The nanobody covered a largely helical patch on a DUF59 domain-containing protein from Actinomycetota. Methionines, alanines and an isoleucine gave this surface a greasy character, while arginines and glutamates added charge. Neighbouring loops and a short stretch of strand completed the site.

The target sequence, possibly one domain of a longer protein: MNESQIRAELNQILDPCSVVAGAPAGIEELGLVRRLSLAEGAEGLAIELTIGVTEPGCMMGASFAIRAREQLEALPGVAAVTVELDHEADWTPADIDQAYAARLATVRDARRQGVKATVS

The starting nanobody (VHH): EVQLVESGGGLVQPGRSLTLSCAASGFTVSNNLMGWYRQAPGKQRELVAAIYGRGSVSIDSVRGRFTISRDNAKNSIYLQMNSLRPEDTALYYCARDDLYYYGGGYYNYWGQGTQVTVSS

Folding the sequences together gives this model.
């Protein structure tokens, strides 16, 4: 299992606000996976991970960190997962994945067109 | 009505231990993101530890010393604080985060706080 596969697994952890807004985003797409390190050991893969926050002290980041550990520990061949929460965020909107940002713009354009609801 | 009641604070010498308790009513702690925050004099409130589902996380400065836990039968969360230091002196708050908050932010329910003072 490689870094790209682990990042894809982490991206299944969705930000609830993005789901409510109709543009679901995972924590990888939002730039919240700040550091990821993989090491093969005798008992399997050891994963070290840092989850960030968009605002200092945000408890939602703790939720992402907890869910990330649980999800990665459940993967076959993973022996250990260590997750740190970086609650001293230096995150900015520029950290958001460019492909997701483009998709978000498309969703917002479709909504502006859909605001012209049928009059009966 | 949601209520959170903290207890267990006090004056202790450095190196000693305390257990903080938070009794919850109006909701089930096992279904919610729960946490402990602290606020030292002249500082902003900061996250200390959080628990969700079967997992938990704590900040670097308390990792290895503080442990958050939950007792579903008593609908309560706890903070076991070991090897206390003067810099752990603060008002400690139990908090529940609304994981589904809409509007680009989040809303915490807070208790009144319990004072922990670590001094020689």
């Amino acid at each position: 299992m490689n870094e790209s596969q682990i990042r894809a697994e982490l991206n299944q952890i969705l930000d609830p606000c993005s789901v409510v807004a109709g543009a679901p985003a995972g924590i990888e797409e939002l730039g919240l996976v700040r550091r990821l390190s993989l090491a093969e050991g005798a008992e399997g893969l050891a994963i070290e991970l840092t989850i960030g926050v968009t605002e200092p002290g945000c408890m939602m980041g703790a939720s992402f960190a907890i869910r990330a550990r649980e999800q990665l520990e459940a993967l076959p061949g993973v022996a250990a997962v260590t997750v740190e929460l970086d609650h001293e965020a230096d995150w900015t909107p520029a950290d958001i994945d460019q492909a997701y940002a483009a998709r978000l713009a498309t969703v917002r354009d479709a909504r502006r067109q859909g605001v012209k609801a049928t009059v009966s | 009505e949601v209520q959170l009641v903290e207890s267990g604070g006090g004056l202790v010498q450095p190196g000693r231990s305390l257990t903080l308790s938070c009794a919850a009513s109006g909701f089930t702690v096992s279904n919610n993101l729960m946490g402990w925050y602290r606020q030292a004099p002249g500082k902003q409130r900061e996250l200390v530890a959080a628990i969700y589902g079967r997992g938990s996380v704590s900040i670097d400065s308390v990792r290895g010393r503080f442990t958050i836990s939950r007792d579903n039968a008593k609908n309560s969360i706890y903070l076991q604080m070991n090897s206390l230091r003067p810099e752990d002196t603060a008002l400690y708050y139990c908090a529940r985060d609304d994981l589904y908050y809409y509007g680009g932010g989040y809303y915490n329910y807070w208790g009144q706080g319990t004072q922990v003072t670590v001094s020689s």

Residues are numbered sequentially along each chain, not by an antibody scheme. Every structure and every effect on binding described here was computed, not measured.

Each mutant was built from and compared with the template, meaning the best design up to that point. The first template was the starting nanobody, which could not be placed on the target with any certainty.

## Ser56→Ile/Tyr102→Met

The double edit Ser56→Ile/Tyr102→Met was predicted to weaken binding. It put a branched hydrocarbon in place of a small polar side chain in CDR2, and a flexible thioether in place of an aromatic ring in CDR3. Neither template nor mutant had a reliable pose, so contacts offered no explanation, and the effects of the two edits could not be separated.

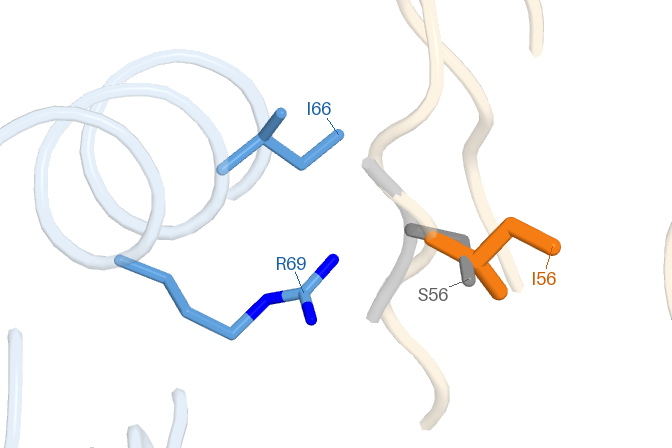
The Ser56→Ile edit near target Ile66 and Arg69, with the old side chain in gray, the new one in orange and target residues in blue. Each close-up shows one of several predicted models, with close polar atoms joined by dashes; the discussion ignores those that don't recur across predictions.

## Ser56→Ala

Ser56→Ala was expected to reduce affinity. This CDR2 edit removed only a hydroxyl group, so crowding was an unlikely cause. Serine may have helped the loop hold its shape, although the binding geometry was too uncertain to tell.

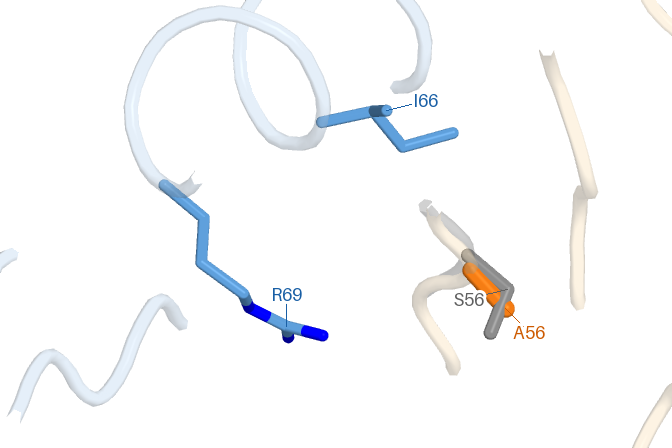
Binder Ser56→Ala, shown with Ile66 and Arg69 of the target.

## Tyr106→Phe

With Tyr106→Phe, predicted binding stayed about the same, and the template was kept. Phenylalanine preserved the ring at this CDR3 position while dropping its hydroxyl. That group apparently mattered little in a nanobody that had no settled position on the target.

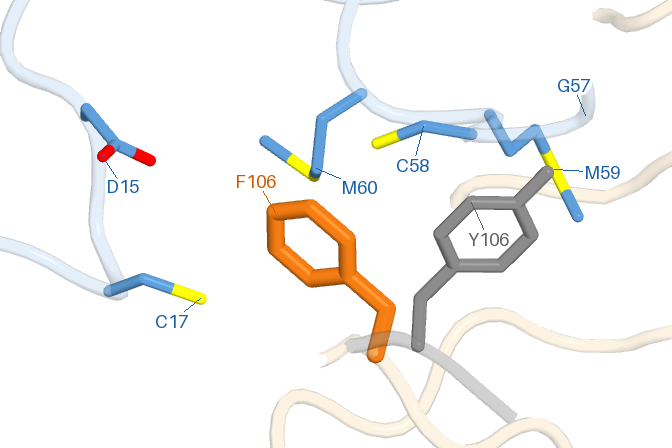
The Tyr106→Phe edit among target Asp15, Cys17, Gly57, Cys58, Met59 and Met60.

## Asp98→Pro

Asp98→Pro, also in CDR3, was predicted to diminish binding. Proline removed a negative charge and a backbone NH, and it restricted how the chain could bend. Any of these could have disturbed the loop, and there were no trustworthy contacts to decide between them.

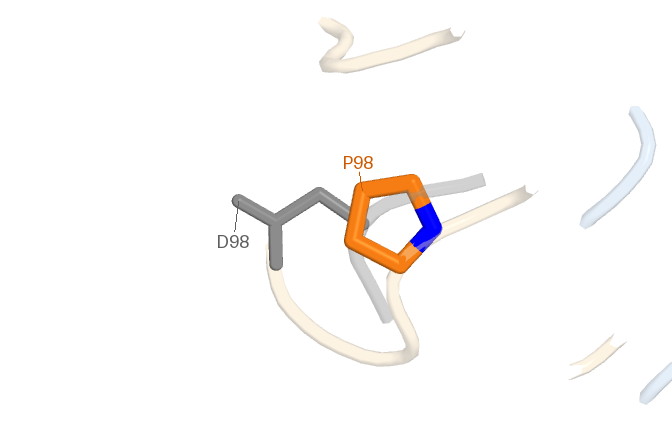
Binder Asp98→Pro, with no target residue near enough to draw.

## Leu33→Phe/Asp97→Phe

Together, Leu33→Phe/Asp97→Phe were expected to reduce affinity. The pair added aromatic rings to CDR1 and CDR3, yet the extra hydrophobic surface did not produce a well-defined complex. Neither edit was tried alone, so neither could be singled out as the cause.

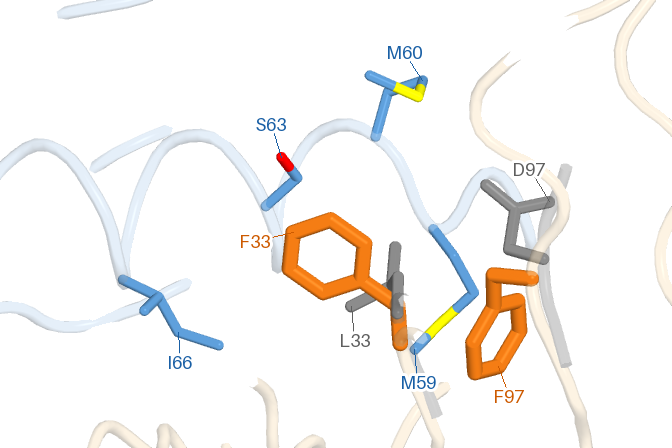
The Leu33→Phe/Asp97→Phe edits alongside target Met59, Met60, Ser63 and Ile66.

## Gly55→Tyr

The Gly55→Tyr edit was predicted to weaken binding. Glycine can adopt backbone angles that are costly for other residues, which often makes it valuable in turns. A bulky tyrosine may have strained CDR2, an inference from general chemistry since the pose remained unresolved.

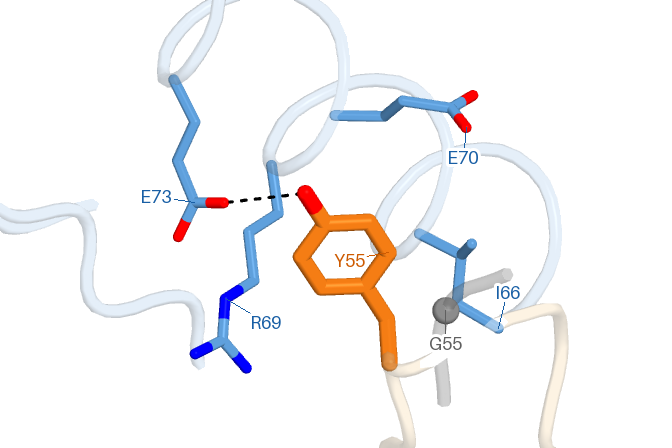
Binder Gly55→Tyr with target Ile66, Arg69, Glu70 and Glu73.

## Gly105→Val

In CDR3, Gly105→Val was predicted to diminish binding. The edit placed a stiff, β-branched residue at the end of a run of three glycines. Lost flexibility was a plausible cost, though no dependable interface was available to check this against.

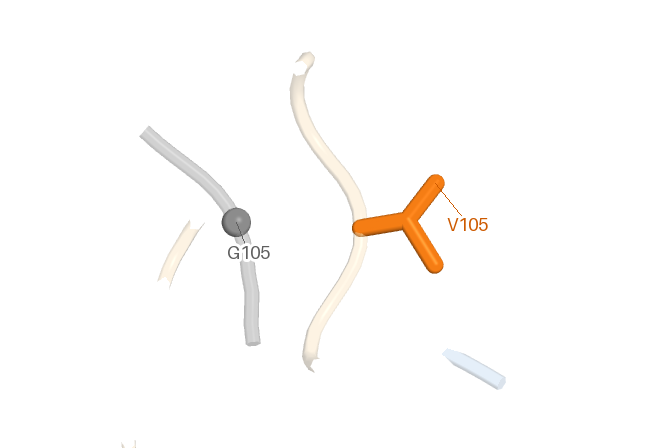
The Gly105→Val edit, with the old binder overlaid on the new pose and no target residue close enough to show.

## Gly55→Ile

Gly55→Ile was expected to reduce affinity, and the nanobody's placement stayed uncertain. An aromatic and an aliphatic side chain had now both fared worse than glycine at this CDR2 position. That suggested the loop needed either glycine's backbone freedom or its small size.

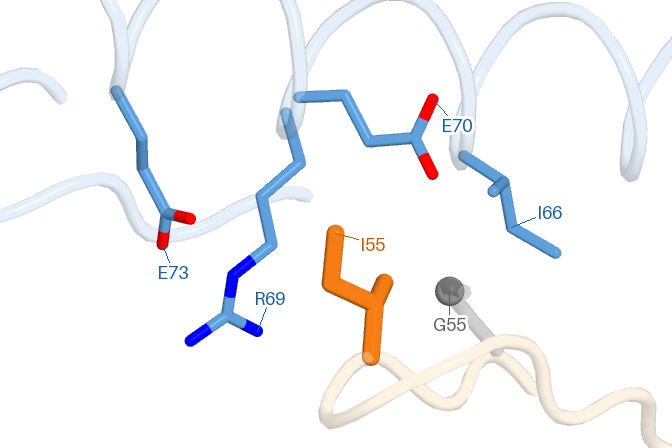
Target Ile66, Arg69, Glu70 and Glu73 around the binder's Gly55→Ile edit.

## Tyr52→Trp

Tyr52→Trp was predicted to weaken binding. It exchanged one aromatic side chain in CDR2 for a larger one with two fused rings. There may have been too little room for that bulk, but neither version yielded a pose firm enough to reveal a clash.

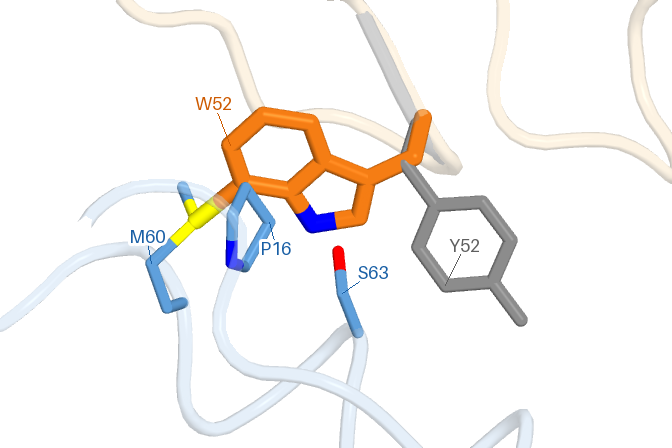
The Tyr52→Trp edit with target Pro16, Met60 and Ser63, the old binder superimposed on the new pose.

## Ile51→Met

The neighbouring edit, Ile51→Met, was predicted to diminish binding. In nanobodies, this residue at the base of CDR2 commonly points inward and supports the loop. The more flexible methionine may have been a poorer support, though the uncertain pose left the reason open.

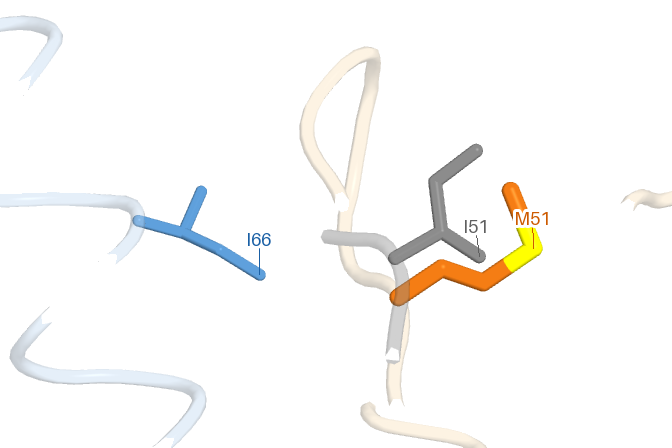
Binder Ile51→Met, drawn with target Ile66.

## Gly53→His

Gly53→His was expected to reduce affinity, leaving the starting nanobody as the template. The edit brought an imidazole ring to a CDR2 position that had carried no side chain. Contacts could not account for the result, but it resembled the other glycine replacements and may likewise have reflected a need for space or flexibility.

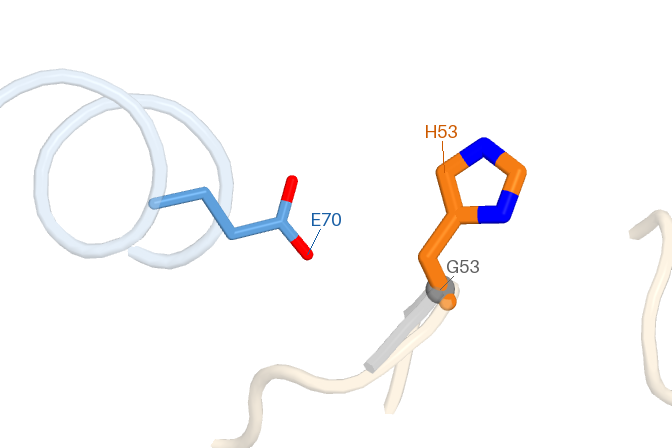
The Gly53→His edit and Glu70 of the target.

## Tyr52→Leu

Tyr52→Leu was predicted to strengthen binding greatly, and this mutant became the template. Where the tyrosine version had no clear placement, the nanobody now took up a defined pose, with its Leu52 resting against target Ser63.

Serine is small, so a partner can approach the target helix closely at this point. Leucine outperformed tyrosine, which in turn outperformed tryptophan. That order suggested that a compact aliphatic side chain let CDR2 settle where rigid rings fitted poorly.

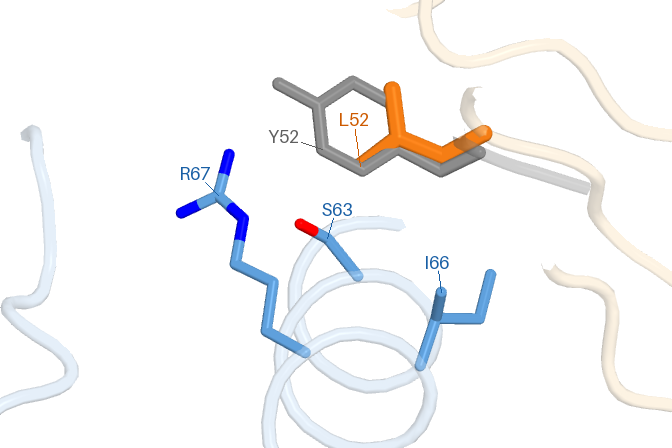
Binder Tyr52→Leu beside target Ser63, Ile66 and Arg67.

## Val57→Ile

Made on the Leu52 template, Val57→Ile was expected to enhance affinity, and it was carried forward. The binder's valine had sat against target Ala62 and Ile66, and isoleucine kept both partners. These lie about a helical turn apart and offer a nonpolar ledge, which the extra carbon probably covered more fully.

Elsewhere in CDR2, the backbone of binder Gly55 gained a hydrogen bond to target Glu70. Part of the predicted benefit may therefore have come from the way the whole loop was seated.

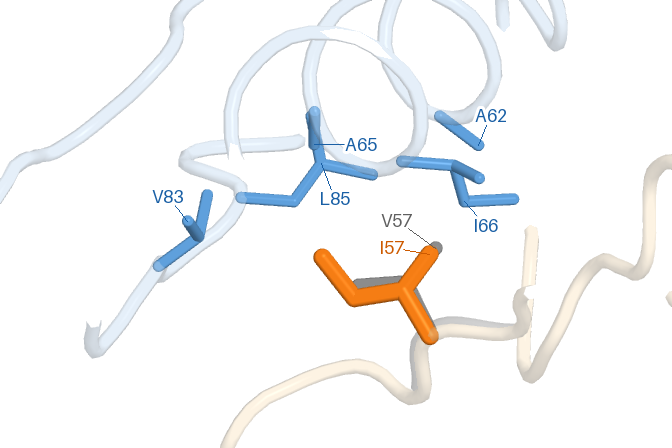
The Val57→Ile edit with target Ala62, Ala65, Ile66, Val83 and Leu85.

## Asp97→Trp/Tyr106→Val

The CDR3 pair Asp97→Trp/Tyr106→Val was predicted to boost binding, and both edits joined the template. Binder Asp97 had lain against target Met59, a charged group beside a greasy one. Trp97 kept that contact and also reached target Pro16 and Met60, nonpolar partners well suited to a broad indole ring.

The other edit gave up contacts. Binder Tyr106 had formed a hydrogen bond to target Asp15 and leaned on target Cys17, Cys58 and Met60, whereas Val106 only grazed target Pro56 and Gly57. Meanwhile, binder Leu99 picked up a contact with target Val20.

One reading was that the smaller valine made room for tryptophan to take over at target Met60. No mutant isolated either edit, however, so the credit belonged to the pair. The earlier Leu33→Phe/Asp97→Phe result also cautioned against assuming that any aromatic residue at binder position 97 would help in any setting.

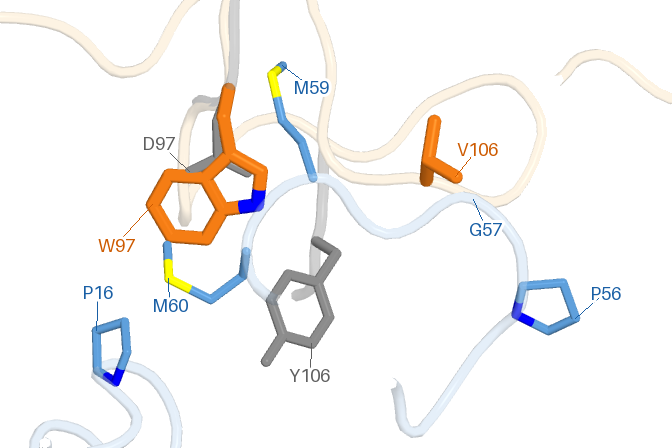
Binder Asp97→Trp/Tyr106→Val with target Pro16, Pro56, Gly57, Met59 and Met60, the old binder overlaid on the new pose.

## Met34→Trp

Met34→Trp was expected to reduce affinity sharply, so it was not kept. Before and after the edit, this CDR1 residue made only glancing contact with target Met59. The losses appeared elsewhere: binder Ala50 came away from target Met59, and binder Leu99 lost target Cys17 and Val20.

The side chain at this position usually faces the nanobody's core. Forcing tryptophan into that space probably shifted the surrounding strands and loops, disturbing the interface indirectly.

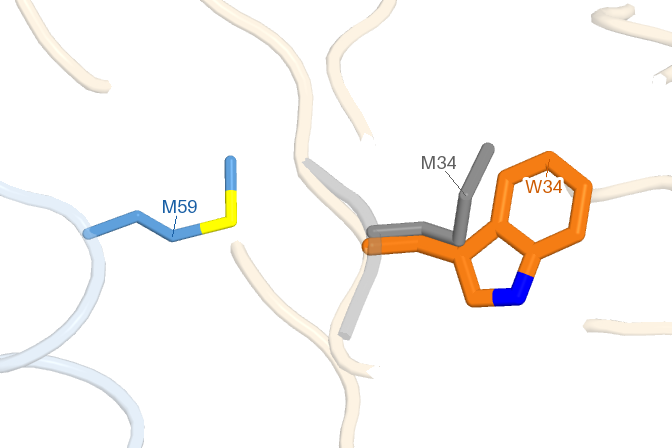
The binder's Met34→Trp edit, shown with target Met59.

## Gly105→Tyr

Gly105→Tyr was predicted to weaken binding substantially, and the template stayed as it was. Binder Gly105 had just brushed target Glu55, while the tyrosine found no consistent partner. Binder Leu33 also lost its contact with target Met60, as did binder Ala50 with target Met59 and binder Leu99 with target Val20.

Valine had been unfavorable at this position in the starting nanobody too. Glycine most likely allowed a CDR3 shape that both larger residues hindered.

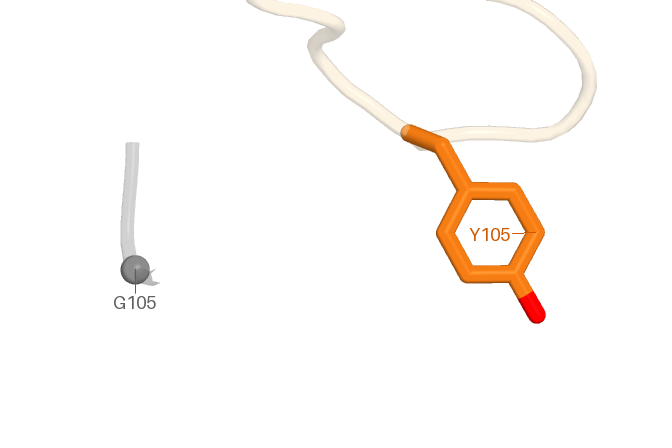
Binder Gly105→Tyr, with the old binder superimposed on the new pose and no target residue within drawing range.

## What this target wants from a binder

The best design of the series carried Tyr52→Leu/Val57→Ile/Asp97→Trp/Tyr106→Val. It was predicted to bind far more strongly than the starting nanobody, although its interface was modelled with only moderate confidence.

Its sequence: EVQLVESGGGLVQPGRSLTLSCAASGFTVSNNLMGWYRQAPGKQRELVAAILGRGSISIDSVRGRFTISRDNAKNSIYLQMNSLRPEDTALYYCARWDLYYYGGGVYNYWGQGTQVTVSS

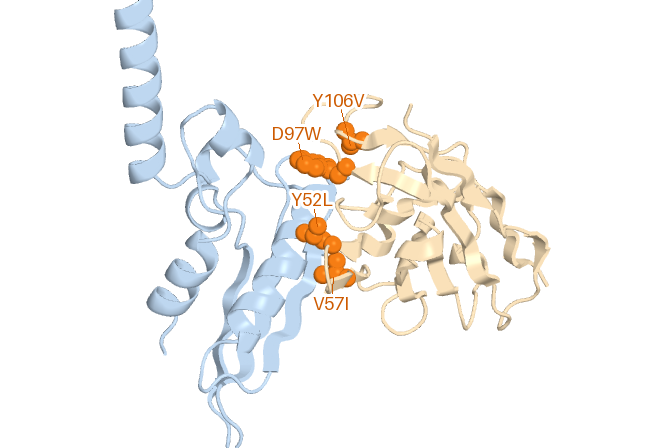
The whole final complex, with the target in pale blue, the binder in pale orange and the side chains that differ from the start as orange spheres.

The predictions favored hydrophobic cover for target Met59 and Met60. Binder Leu33 and Trp97 touched both, while binder Tyr37, Leu47 and Ala50 gathered around target Met59. The framework residue Tyr37 also hydrogen-bonded to the target backbone at Gly57 and Met59. In CDR3, the preferred arrangement paired a large tryptophan at 97 with a small valine at 106, and Leu99 extended the nonpolar contact to target Cys17 and Val20.

Along the target helix, the predictions favored medium-sized aliphatic side chains in CDR2: Leu52 against target Ser63 and Arg67, and Ile57 against target Ala62 and Ile66. The polar links there came from backbone hydrogen bonds, joining binder Gly55 to target Glu70 and binder Ser56 to target Arg69. Further along, binder Ile59 met target His87. Binder Asp60 sat against the similarly charged target Glu84, a possible repulsion that no mutant tested.

The predictions argued against tyrosine or tryptophan at binder position 52, tryptophan at 34, methionine at 51, alanine at 56 and proline at 98. They also favored keeping the binder's glycines at 53, 55 and 105, where every side chain tried was expected to reduce affinity.